# Designing a minibinder against a Bacteroidales metal transporter

The starting design is a helical minibinder of 79 residues that rests its third and fourth helices against a metal transporter from Bacteroidales. The target sequence may represent a single domain of that protein. All structures and binding outcomes described here come from computation, and none has been measured.

Target sequence: MKSILIVEDDITFGMMLKTWLSKKGFQVSSVSTIARAQKYIEVQTVDLILSDLRLPDQEGIDLLKWMNKEQIAIPLIIMTGYADIQSAVQAIKLGAGDI

Starting binder: MLSEEEEKERREELKKAVERFKKKYPQIDVDSIMREFSSIDAITLFKALVVFVEVGEWAGEEELITSEGFRKFVREELL

Computed backbone of the complex, before any changes:
């Protein structure tokens, strides 16, 4: 069963996504800040992250930067499409030596 | 003051995100969707569309990468 982490401070929208994705058969958790997302990722298995662009404490891009620094290779979708999530997937090979 | 500048910046960011999305998913009629569901906040609707399509692509679910699939989702979950 694949696990999805939602990072969204709009509680109503986050709950809608969680309910919908759970109906699709995913295990879904939701947090409202980047800091809480980081703590969650450190101790729980996550197969996909859905992050809002702007959160109360940081931005979704900052989560991606932290993940790259920590060599955490989880696909990340910025929900406005601003950041290229496929670039984050390619970052799964950090330190692999690709040009 | 700064909130006015921030709103303009966010509108420009959304516009760029929509154009990038249209290039990546030309089979999705974003303009028609945004027009049909104009009673829903545009940012909220677009965020839902991004999640719907990108999760669908990640999971390999063909139904989740169509305009009609998204319209059905909106009617069932957002309205």
């Amino acid at each position: 069963m694949k696990s999805i982490l939602i990072v969204e401070d709009d509680i109503t929208f986050g709950m809608m996504l969680k309910t919908w994705l759970s109906k699709k058969g995913f295990q879904v958790s939701s947090v409202s800040t980047i800091a809480r997302a980081q703590k969650y990722i450190e101790v729980q298995t996550v197969d996909l992250i859905l992050s809002d662009l702007r959160l109360p404490d940081q931005e979704g891009i900052d989560l991606l930067k932290w993940m790259n620094k920590e060599q955490i290779a989880i696909p990340l979708i910025i929900m406005t499409g601003y950041a290229d999530i496929q670039s984050a997937v390619q970052a799964i090979k950090l330190g692999a030596g690709d040009i | 003051m700064l909130s006015e500048e921030e709103e303009k910046e966010r509108r420009e960011e959304l516009k760029k995100a929509v154009e990038r999305f249209k290039k990546k998913y030309p089979q999705i009629d974003v303009d028609s969707i945004m027009r049909e569901f104009s009673s829903i906040d545009a940012i909220t609707l677009f965020k839902a569309l991004v999640v719907f399509v990108e999760v669908g692509e990640w999971a390999g679910e063909e139904e989740l990468i169509t305009s009609e699939g998204f319209r059905k989702f909106v009617r069932e979950e957002l309205l």

Helix 3 supplies most of the interface. At one end, binder Thr44, Lys47 and Ala48 gather around target Phe13, and Lys47 forms salt bridges with target Glu8 and Asp52. In the middle, binder Val50, Val51, Glu54 and Val55 cover a hydrophobic patch made of target Leu17, Leu50, Ile77 and Met79. At the far end, binder Trp58 lies against target Lys2, Ile4, Phe26, Asp47 and Leu48. Alongside, the target helix bearing Met16, Trp20 and Lys23 meets binder Phe52 and the helix 4 residues Phe73, Glu77 and Leu78.

Every substitution is in the binder, and each design is built on the best design so far and compared with it.

## The ends of helix 3 and the edge of helix 4

Ala59→Pro with Leu64→His leaves the predicted stability of the complex about the same. Both original residues only graze the target. Pro59 gains a backbone hydrogen bond to target Lys2, while His64 makes no lasting contact. These changes at the rim seem to count for little, and the starting design stays.

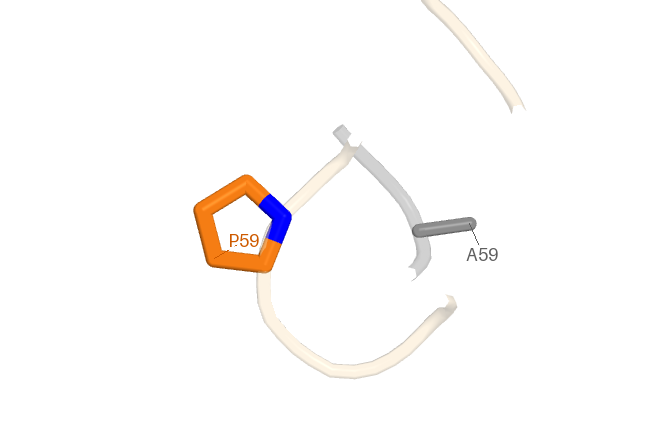
Ala59→Pro, with the old binder laid onto the new pose; close-ups show old side chains in gray, new ones in orange and target residues in blue, though none is near enough to draw here. In every panel, a dashed line is a polar contact in that particular model; the text counts only contacts that most of the models share.

Lys47→Met with Ala48→His is predicted to destabilize the complex and is dropped. Methionine still touches target Phe13 but has no charge to pair with target Glu8 and Asp52. The larger His48 reaches target Met16, the binder shifts, and its Thr44 and Glu77 lose their packing. Either the missing salt bridges or the added bulk could be responsible.

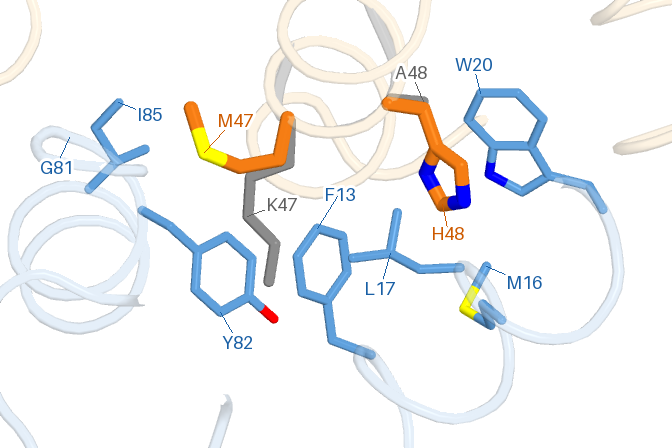
Lys47→Met and Ala48→His near target Phe13, Met16 and Gly81, with the old binder laid onto the new pose.

Glu77→Arg is computed to be roughly neutral and is not kept. A salt bridge with target Lys23 gives way to two neighboring positive charges, but arginine still lies against target Trp20 and also reaches Met16. The added packing may offset the repulsion, or the salt bridge may be worth little.

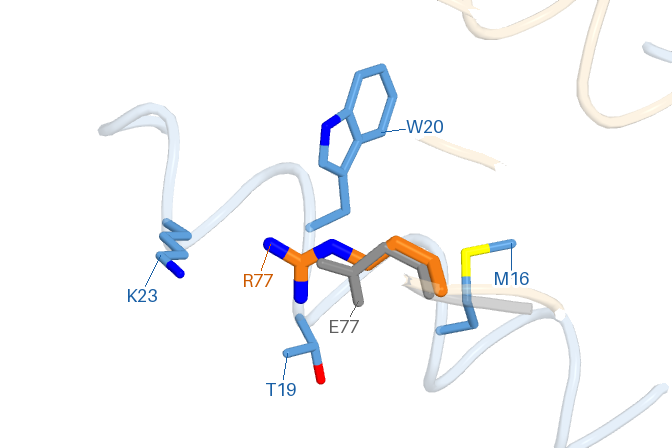
Glu77→Arg beside target Met16, Thr19, Trp20 and Lys23.

## Along the face of helix 3

The combination of Ala17→Leu, Val55→Tyr, Glu57→Asp and Phe73→Tyr is computed to be strongly unfavorable and is discarded. The binder can no longer be placed reliably, so its new contacts are unknown. Val55 originally sits against target Leu50, where a tyrosine ring may be too large, but the four effects cannot be separated.

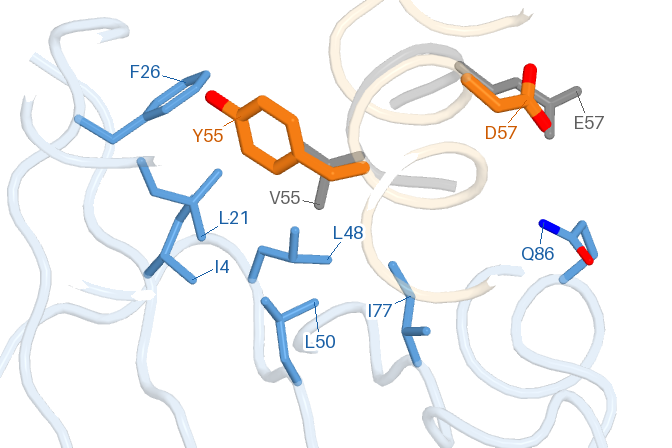
Val55→Tyr and Glu57→Asp, laid onto the earlier design's pose, near target Leu21, Phe26, Leu48 and Leu50.

Val50→Ala, Val51→Asn, Phe73→Tyr and Glu77→Ile together are predicted to destabilize the complex greatly. No dependable binding arrangement emerges, and the design is set aside. In the starting design both valines cover target Met79, and Val51 also meets target Leu17. Shrinking one and making the other polar plausibly weakens this hydrophobic center, although the helix 4 substitutions may contribute.

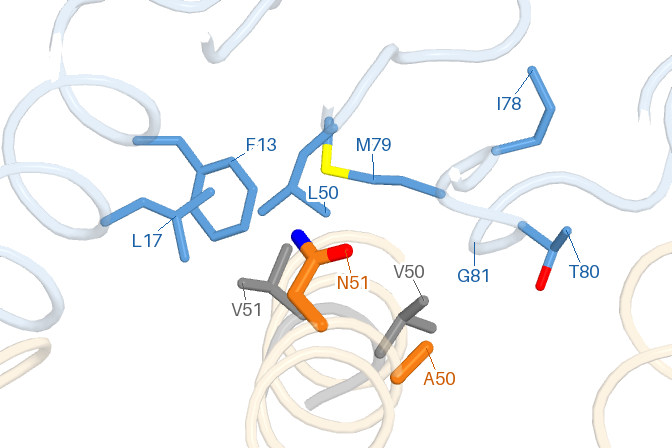
Val51→Asn and Val50→Ala with target Phe13, Leu17, Leu50 and Met79.

A design with Arg20→Tyr, Trp58→Met, Leu64→Asp and Phe73→Trp is computed to be unfavorable and is not carried forward. Of the target site that Trp58 covers, Met58 retains only Leu48, and the binder moves. Trp73 keeps the same target partners, Met16 and Trp20, while Tyr20 and Asp64 find none. Losing the broad indole ring at position 58 is a likely cause, though it is not tested alone.

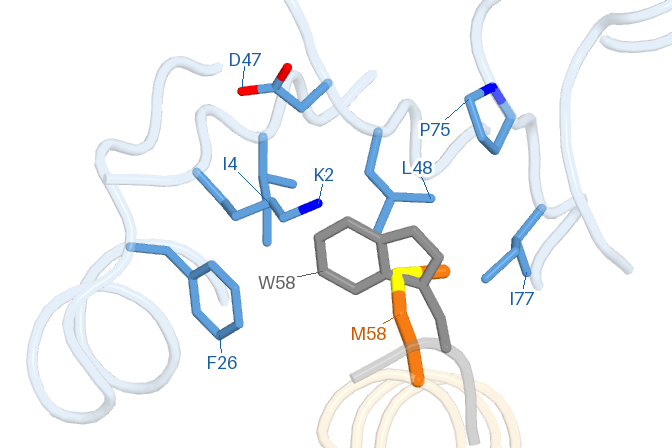
Trp58→Met among target Lys2, Ile4, Phe26, Asp47 and Leu48.

Pairing Lys24→Tyr with Lys47→Met is predicted to destabilize the complex, so neither is kept. The binder settles differently, with Tyr24 against target Val89 and Lys93. However, the salt bridges to target Glu8 and Asp52 vanish, and binder positions 44, 47 and 48 all let go of target Phe13. Both Met47 designs shift and fare worse, suggesting that the lysine's charge holds this end of the helix in place.

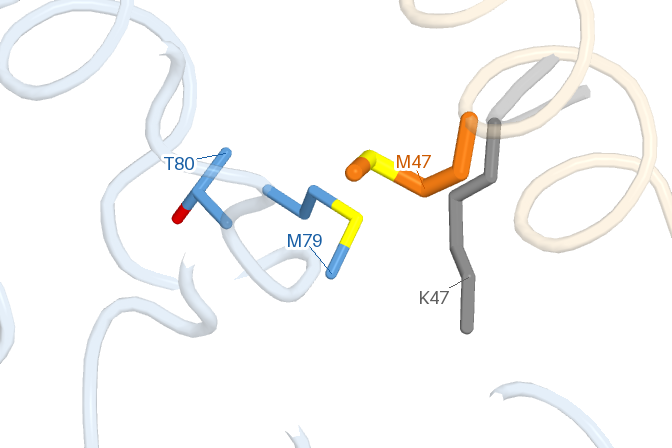
Lys47→Met beside target Met79 and Thr80, with the old binder laid onto the new pose.

For Val51→Asn with Glu54→Asn, the computed effect is strongly unfavorable, and the starting design remains the best so far. The original side chains cover target Leu17, Met79 and Ile77, whereas the variant has no trustworthy placement. Asn51 appears in two such designs, which fits the cost of burying an amide among side chains that offer it no good hydrogen bonds.

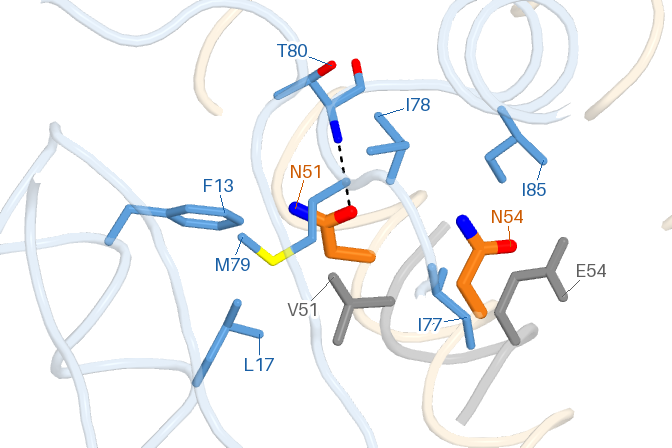
Val51→Asn and Glu54→Asn near target Leu17, Ile77 and Met79.

Arg10→Tyr with Glu54→Val makes little predicted difference and is not adopted. Binder position 10 has no persistent contact with either residue, and valine leans on target Ile77 as glutamate does. Position 54 therefore appears to need some nonpolar surface more than it needs a charge.

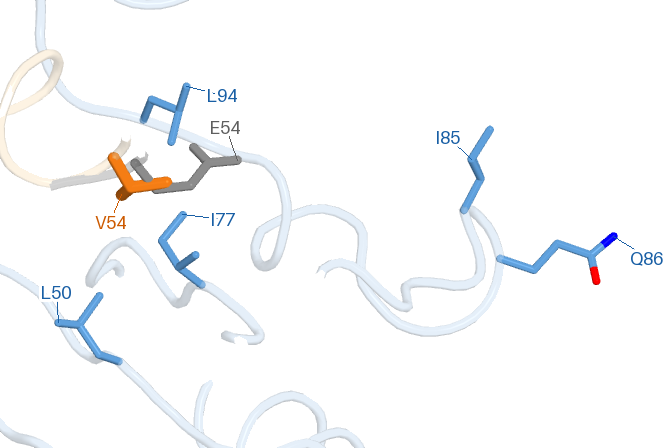
Glu54→Val with target Leu50, Ile77 and Ile85.

## Helix 1 and the surface around target Trp20

Phe21→Leu is predicted to stabilize the complex, and this becomes the best design so far. Neither side chain is in steady contact with the target, so direct contacts do not explain the result. Elsewhere, binder Val51 gains target Leu50, and binder Glu61 forms a salt bridge with target Lys24. Leucine may act indirectly, by changing how the binder's helices fit together.

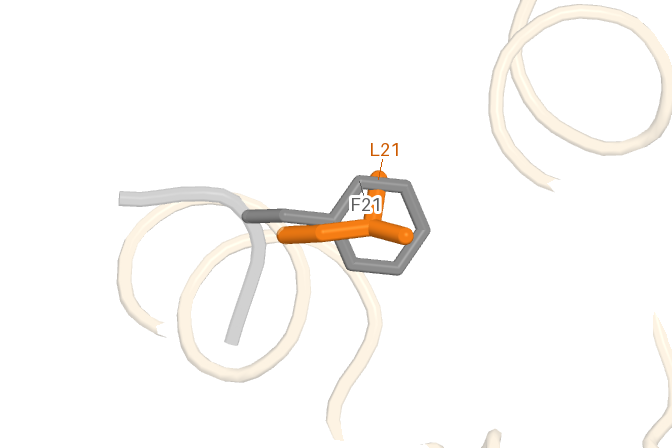
Phe21→Leu in the binder, with no target residue near enough to draw.

Adding Glu13→Asp and Glu77→Arg has no clear computed effect, and both are left out. The shorter Asp13 loses most of its contact with target Tyr82. Arg77 preserves the packing against target Met16 and Trp20 while placing a like charge beside target Lys23. Once again, the salt bridge there looks dispensable.

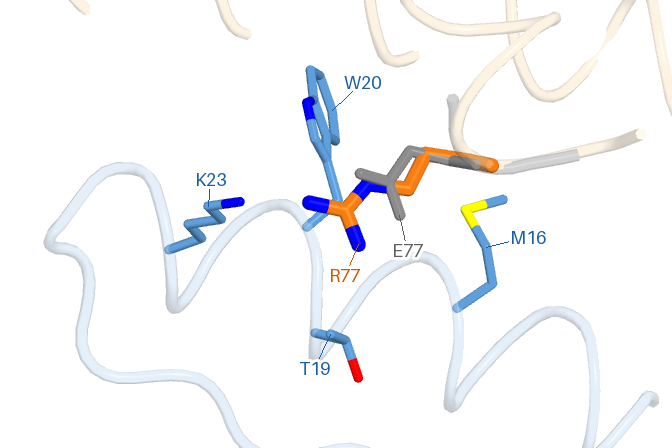
Glu77→Arg facing target Met16, Thr19, Trp20 and Lys23.

Val51→Ala with Glu77→Tyr is computed to be favorable, and both are carried forward. Tyrosine gives up the salt bridge but spreads across target Met16, Thr19, Trp20 and Lys23, while binder Glu76 takes over pairing with that lysine. Ala51 keeps target Leu50 and releases Leu17 and Met79. An aromatic ring suits this largely nonpolar helix face, though a smaller residue at position 51 might also help the binder settle.

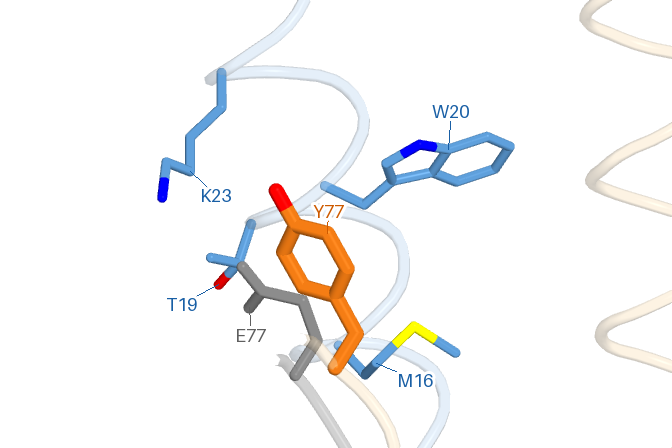
Glu77→Tyr against target Met16, Thr19, Trp20 and Lys23.

Together, Arg20→Glu, Phe52→Trp, Gly69→Asn and Leu78→Met are predicted to stabilize the complex, and all four enter the best design so far. Trp52 and Met78 keep their predecessors' target partners, Trp20 and Met16 respectively, while Glu20 and Asn69 make no regular contact. Binder Val55 gains target Leu21 and takes over target Leu50 from Ala51. The larger ring and flexible methionine may improve the fit, but no single substitution can be credited.

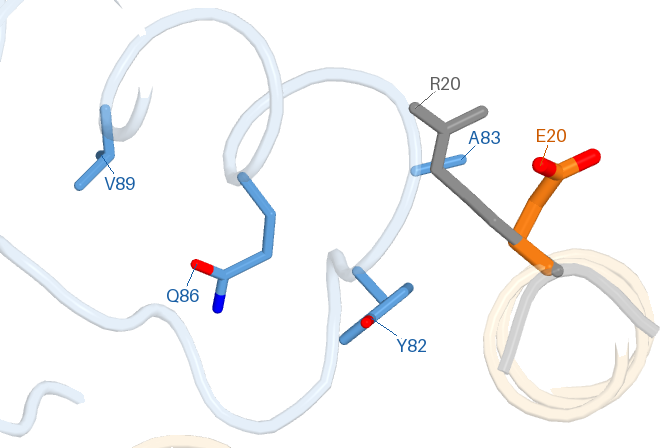
Arg20→Glu near target Tyr82, Ala83, Gln86 and Val89.

## Target Phe13 and the neighboring surfaces

With Glu13→Ser and Val18→Ile, predicted stability is essentially unchanged, and neither is retained. Binder position 13 trades a salt bridge with target Arg54 for contact with target Tyr82 and a hydrogen bond to the backbone of target Ala83. Ile18, like valine, has no lasting target partner. The gains and losses appear to balance.

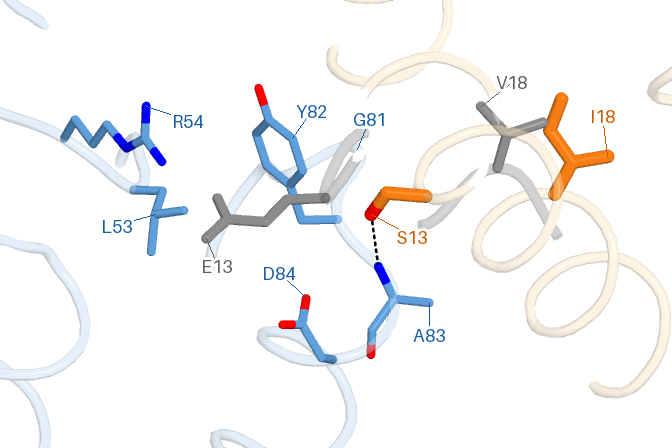
Glu13→Ser and Val18→Ile with target Arg54, Tyr82 and Ala83.

The set Glu20→Asp, Ala48→Ile, Val50→Ile and Glu76→Lys is predicted to destabilize the complex severely and is rejected. Ile48 adds target Met16 to its contacts, and Ile50 adds target Thr80, while positions 20 and 76 remain marginal. Meanwhile, binder Lys47 loses target Thr80 and binder Val55 loses target Leu21. The bulkier isoleucines may disturb how helix 3 sits, although these modest changes do not fully explain so large a penalty.

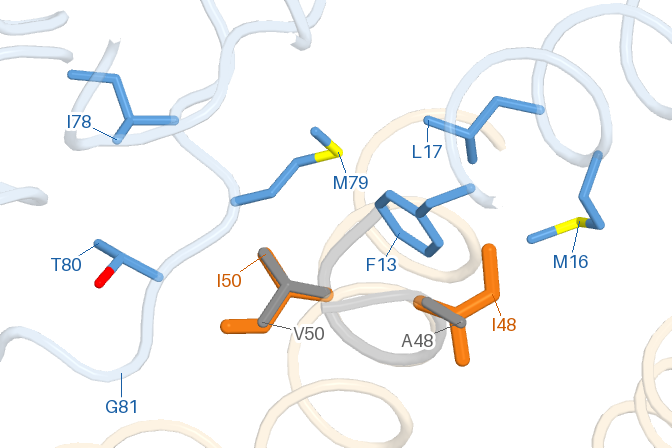
Val50→Ile and Ala48→Ile beside target Phe13, Met16, Met79 and Thr80.

Ile43→Phe with Glu63→Asp is computed to be about neutral and is not taken up. Ile43 only brushes target Thr80, and phenylalanine finds no stable partner. Neither acid at loop position 63 engages the target, so little is at stake at either site.

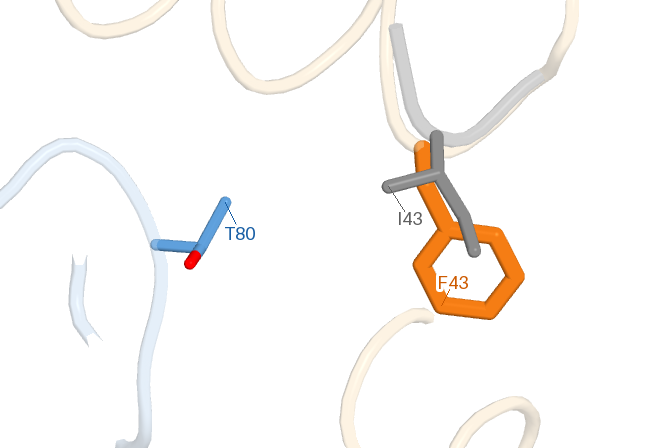
Ile43→Phe near target Thr80.

Glu20→Arg, Leu21→Phe, Ala51→Val and Tyr77→Glu restore four starting residues, a change computed to be unfavorable. Glu77 recovers its salt bridge with target Lys23 but loses tyrosine's reach to target Thr19. Val51 adds target Leu50, while binder Glu13 parts from target Arg54 and binder Lys47 from target Thr80. The result supports the four earlier substitutions as a group, and they stay.

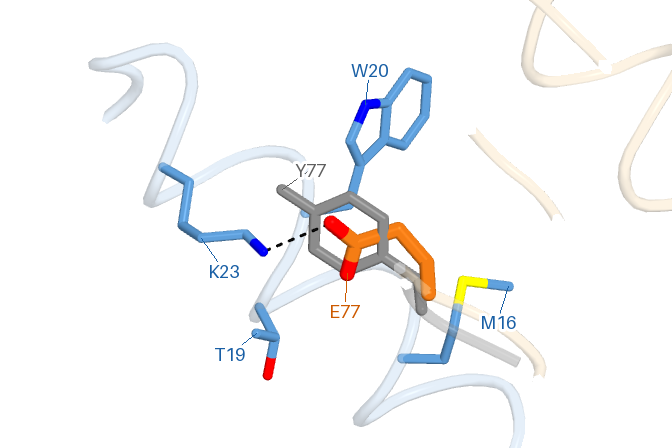
Tyr77→Glu beside target Met16, Thr19, Trp20 and Lys23.

Tyr25→Trp with Ala48→Gly is predicted neither to stabilize nor to destabilize the complex appreciably, and the pair is not kept. Trp25 gains a hydrogen bond to target Tyr82, while glycine gives up most of alanine's contact with target Phe13. From this design alone, the two effects could be canceling or could both be small.

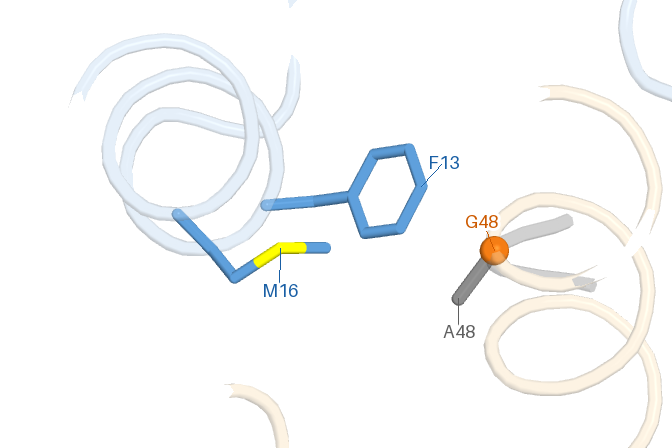
Ala48→Gly near target Phe13 and Met16.

Ala48→Gly on its own is computed to change little, leaving the best design so far in place. Contact with target Phe13 fades again, so the alanine methyl group seems to contribute little. By inference, the Trp25 hydrogen bond in the previous design adds little too.

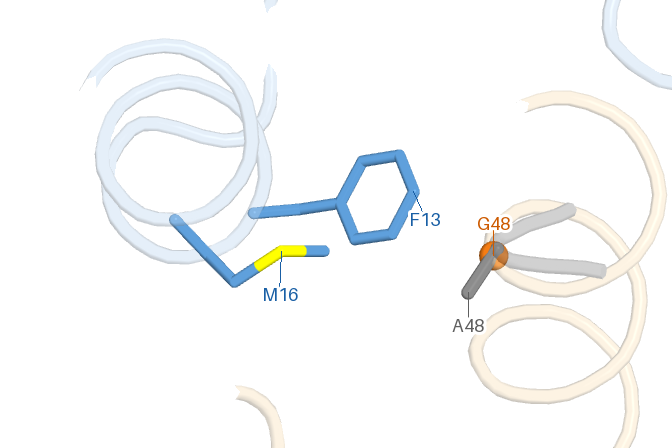
Ala48→Gly with target Phe13 and Met16.

## The whole interface

The best design overall carries Arg20→Glu, Phe21→Leu, Val51→Ala, Phe52→Trp, Gly69→Asn, Glu77→Tyr and Leu78→Met. It is computed to be far more favorable than the starting design, and its interface is predicted with confidence.

Final binder: MLSEEEEKERREELKKAVEELKKKYPQIDVDSIMREFSSIDAITLFKALVAWVEVGEWAGEEELITSENFRKFVREYML

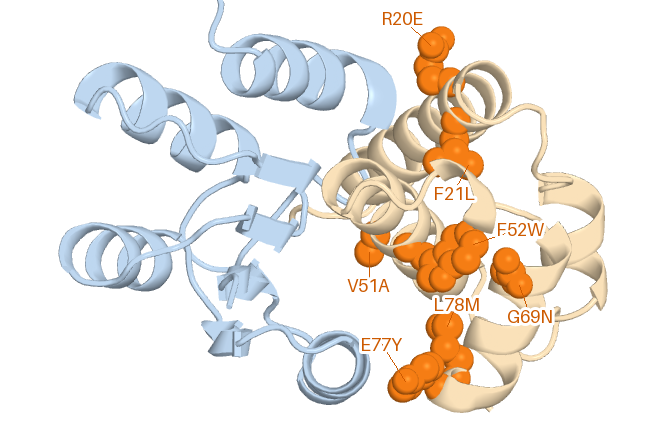
The whole final complex, with the target in pale blue, the binder in pale orange and the side chains that differ from the start as orange spheres.

The predictions favor a helix 3 secured at both ends, with a positively charged Lys47 beside target Glu8 and Asp52 and a broad aromatic Trp58 against target Ile4, Phe26 and Leu48. Between them, they favor compact nonpolar residues at binder positions 50, 51 and 55, facing target Met79, Leu50 and Leu21. Position 48 tolerates alanine or glycine beside target Phe13, and position 54 accepts glutamate or valine against target Ile77.

Around target Met16 and Trp20, the preferred binder surface is aromatic and hydrophobic, formed by Trp52, Phe73, Tyr77 and Met78. Coverage seems to matter more than charge at position 77. Away from the interface, leucine is favored over phenylalanine at binder position 21.

The predictions argue against removing the charge at binder position 47, shrinking Trp58, placing asparagine at 51, or adding bulk at 48, 50 and 55. Tyrosine at 73 also appears only in strongly unfavorable designs. Each of these warnings comes from designs with several substitutions, so each is an inference about the individual position.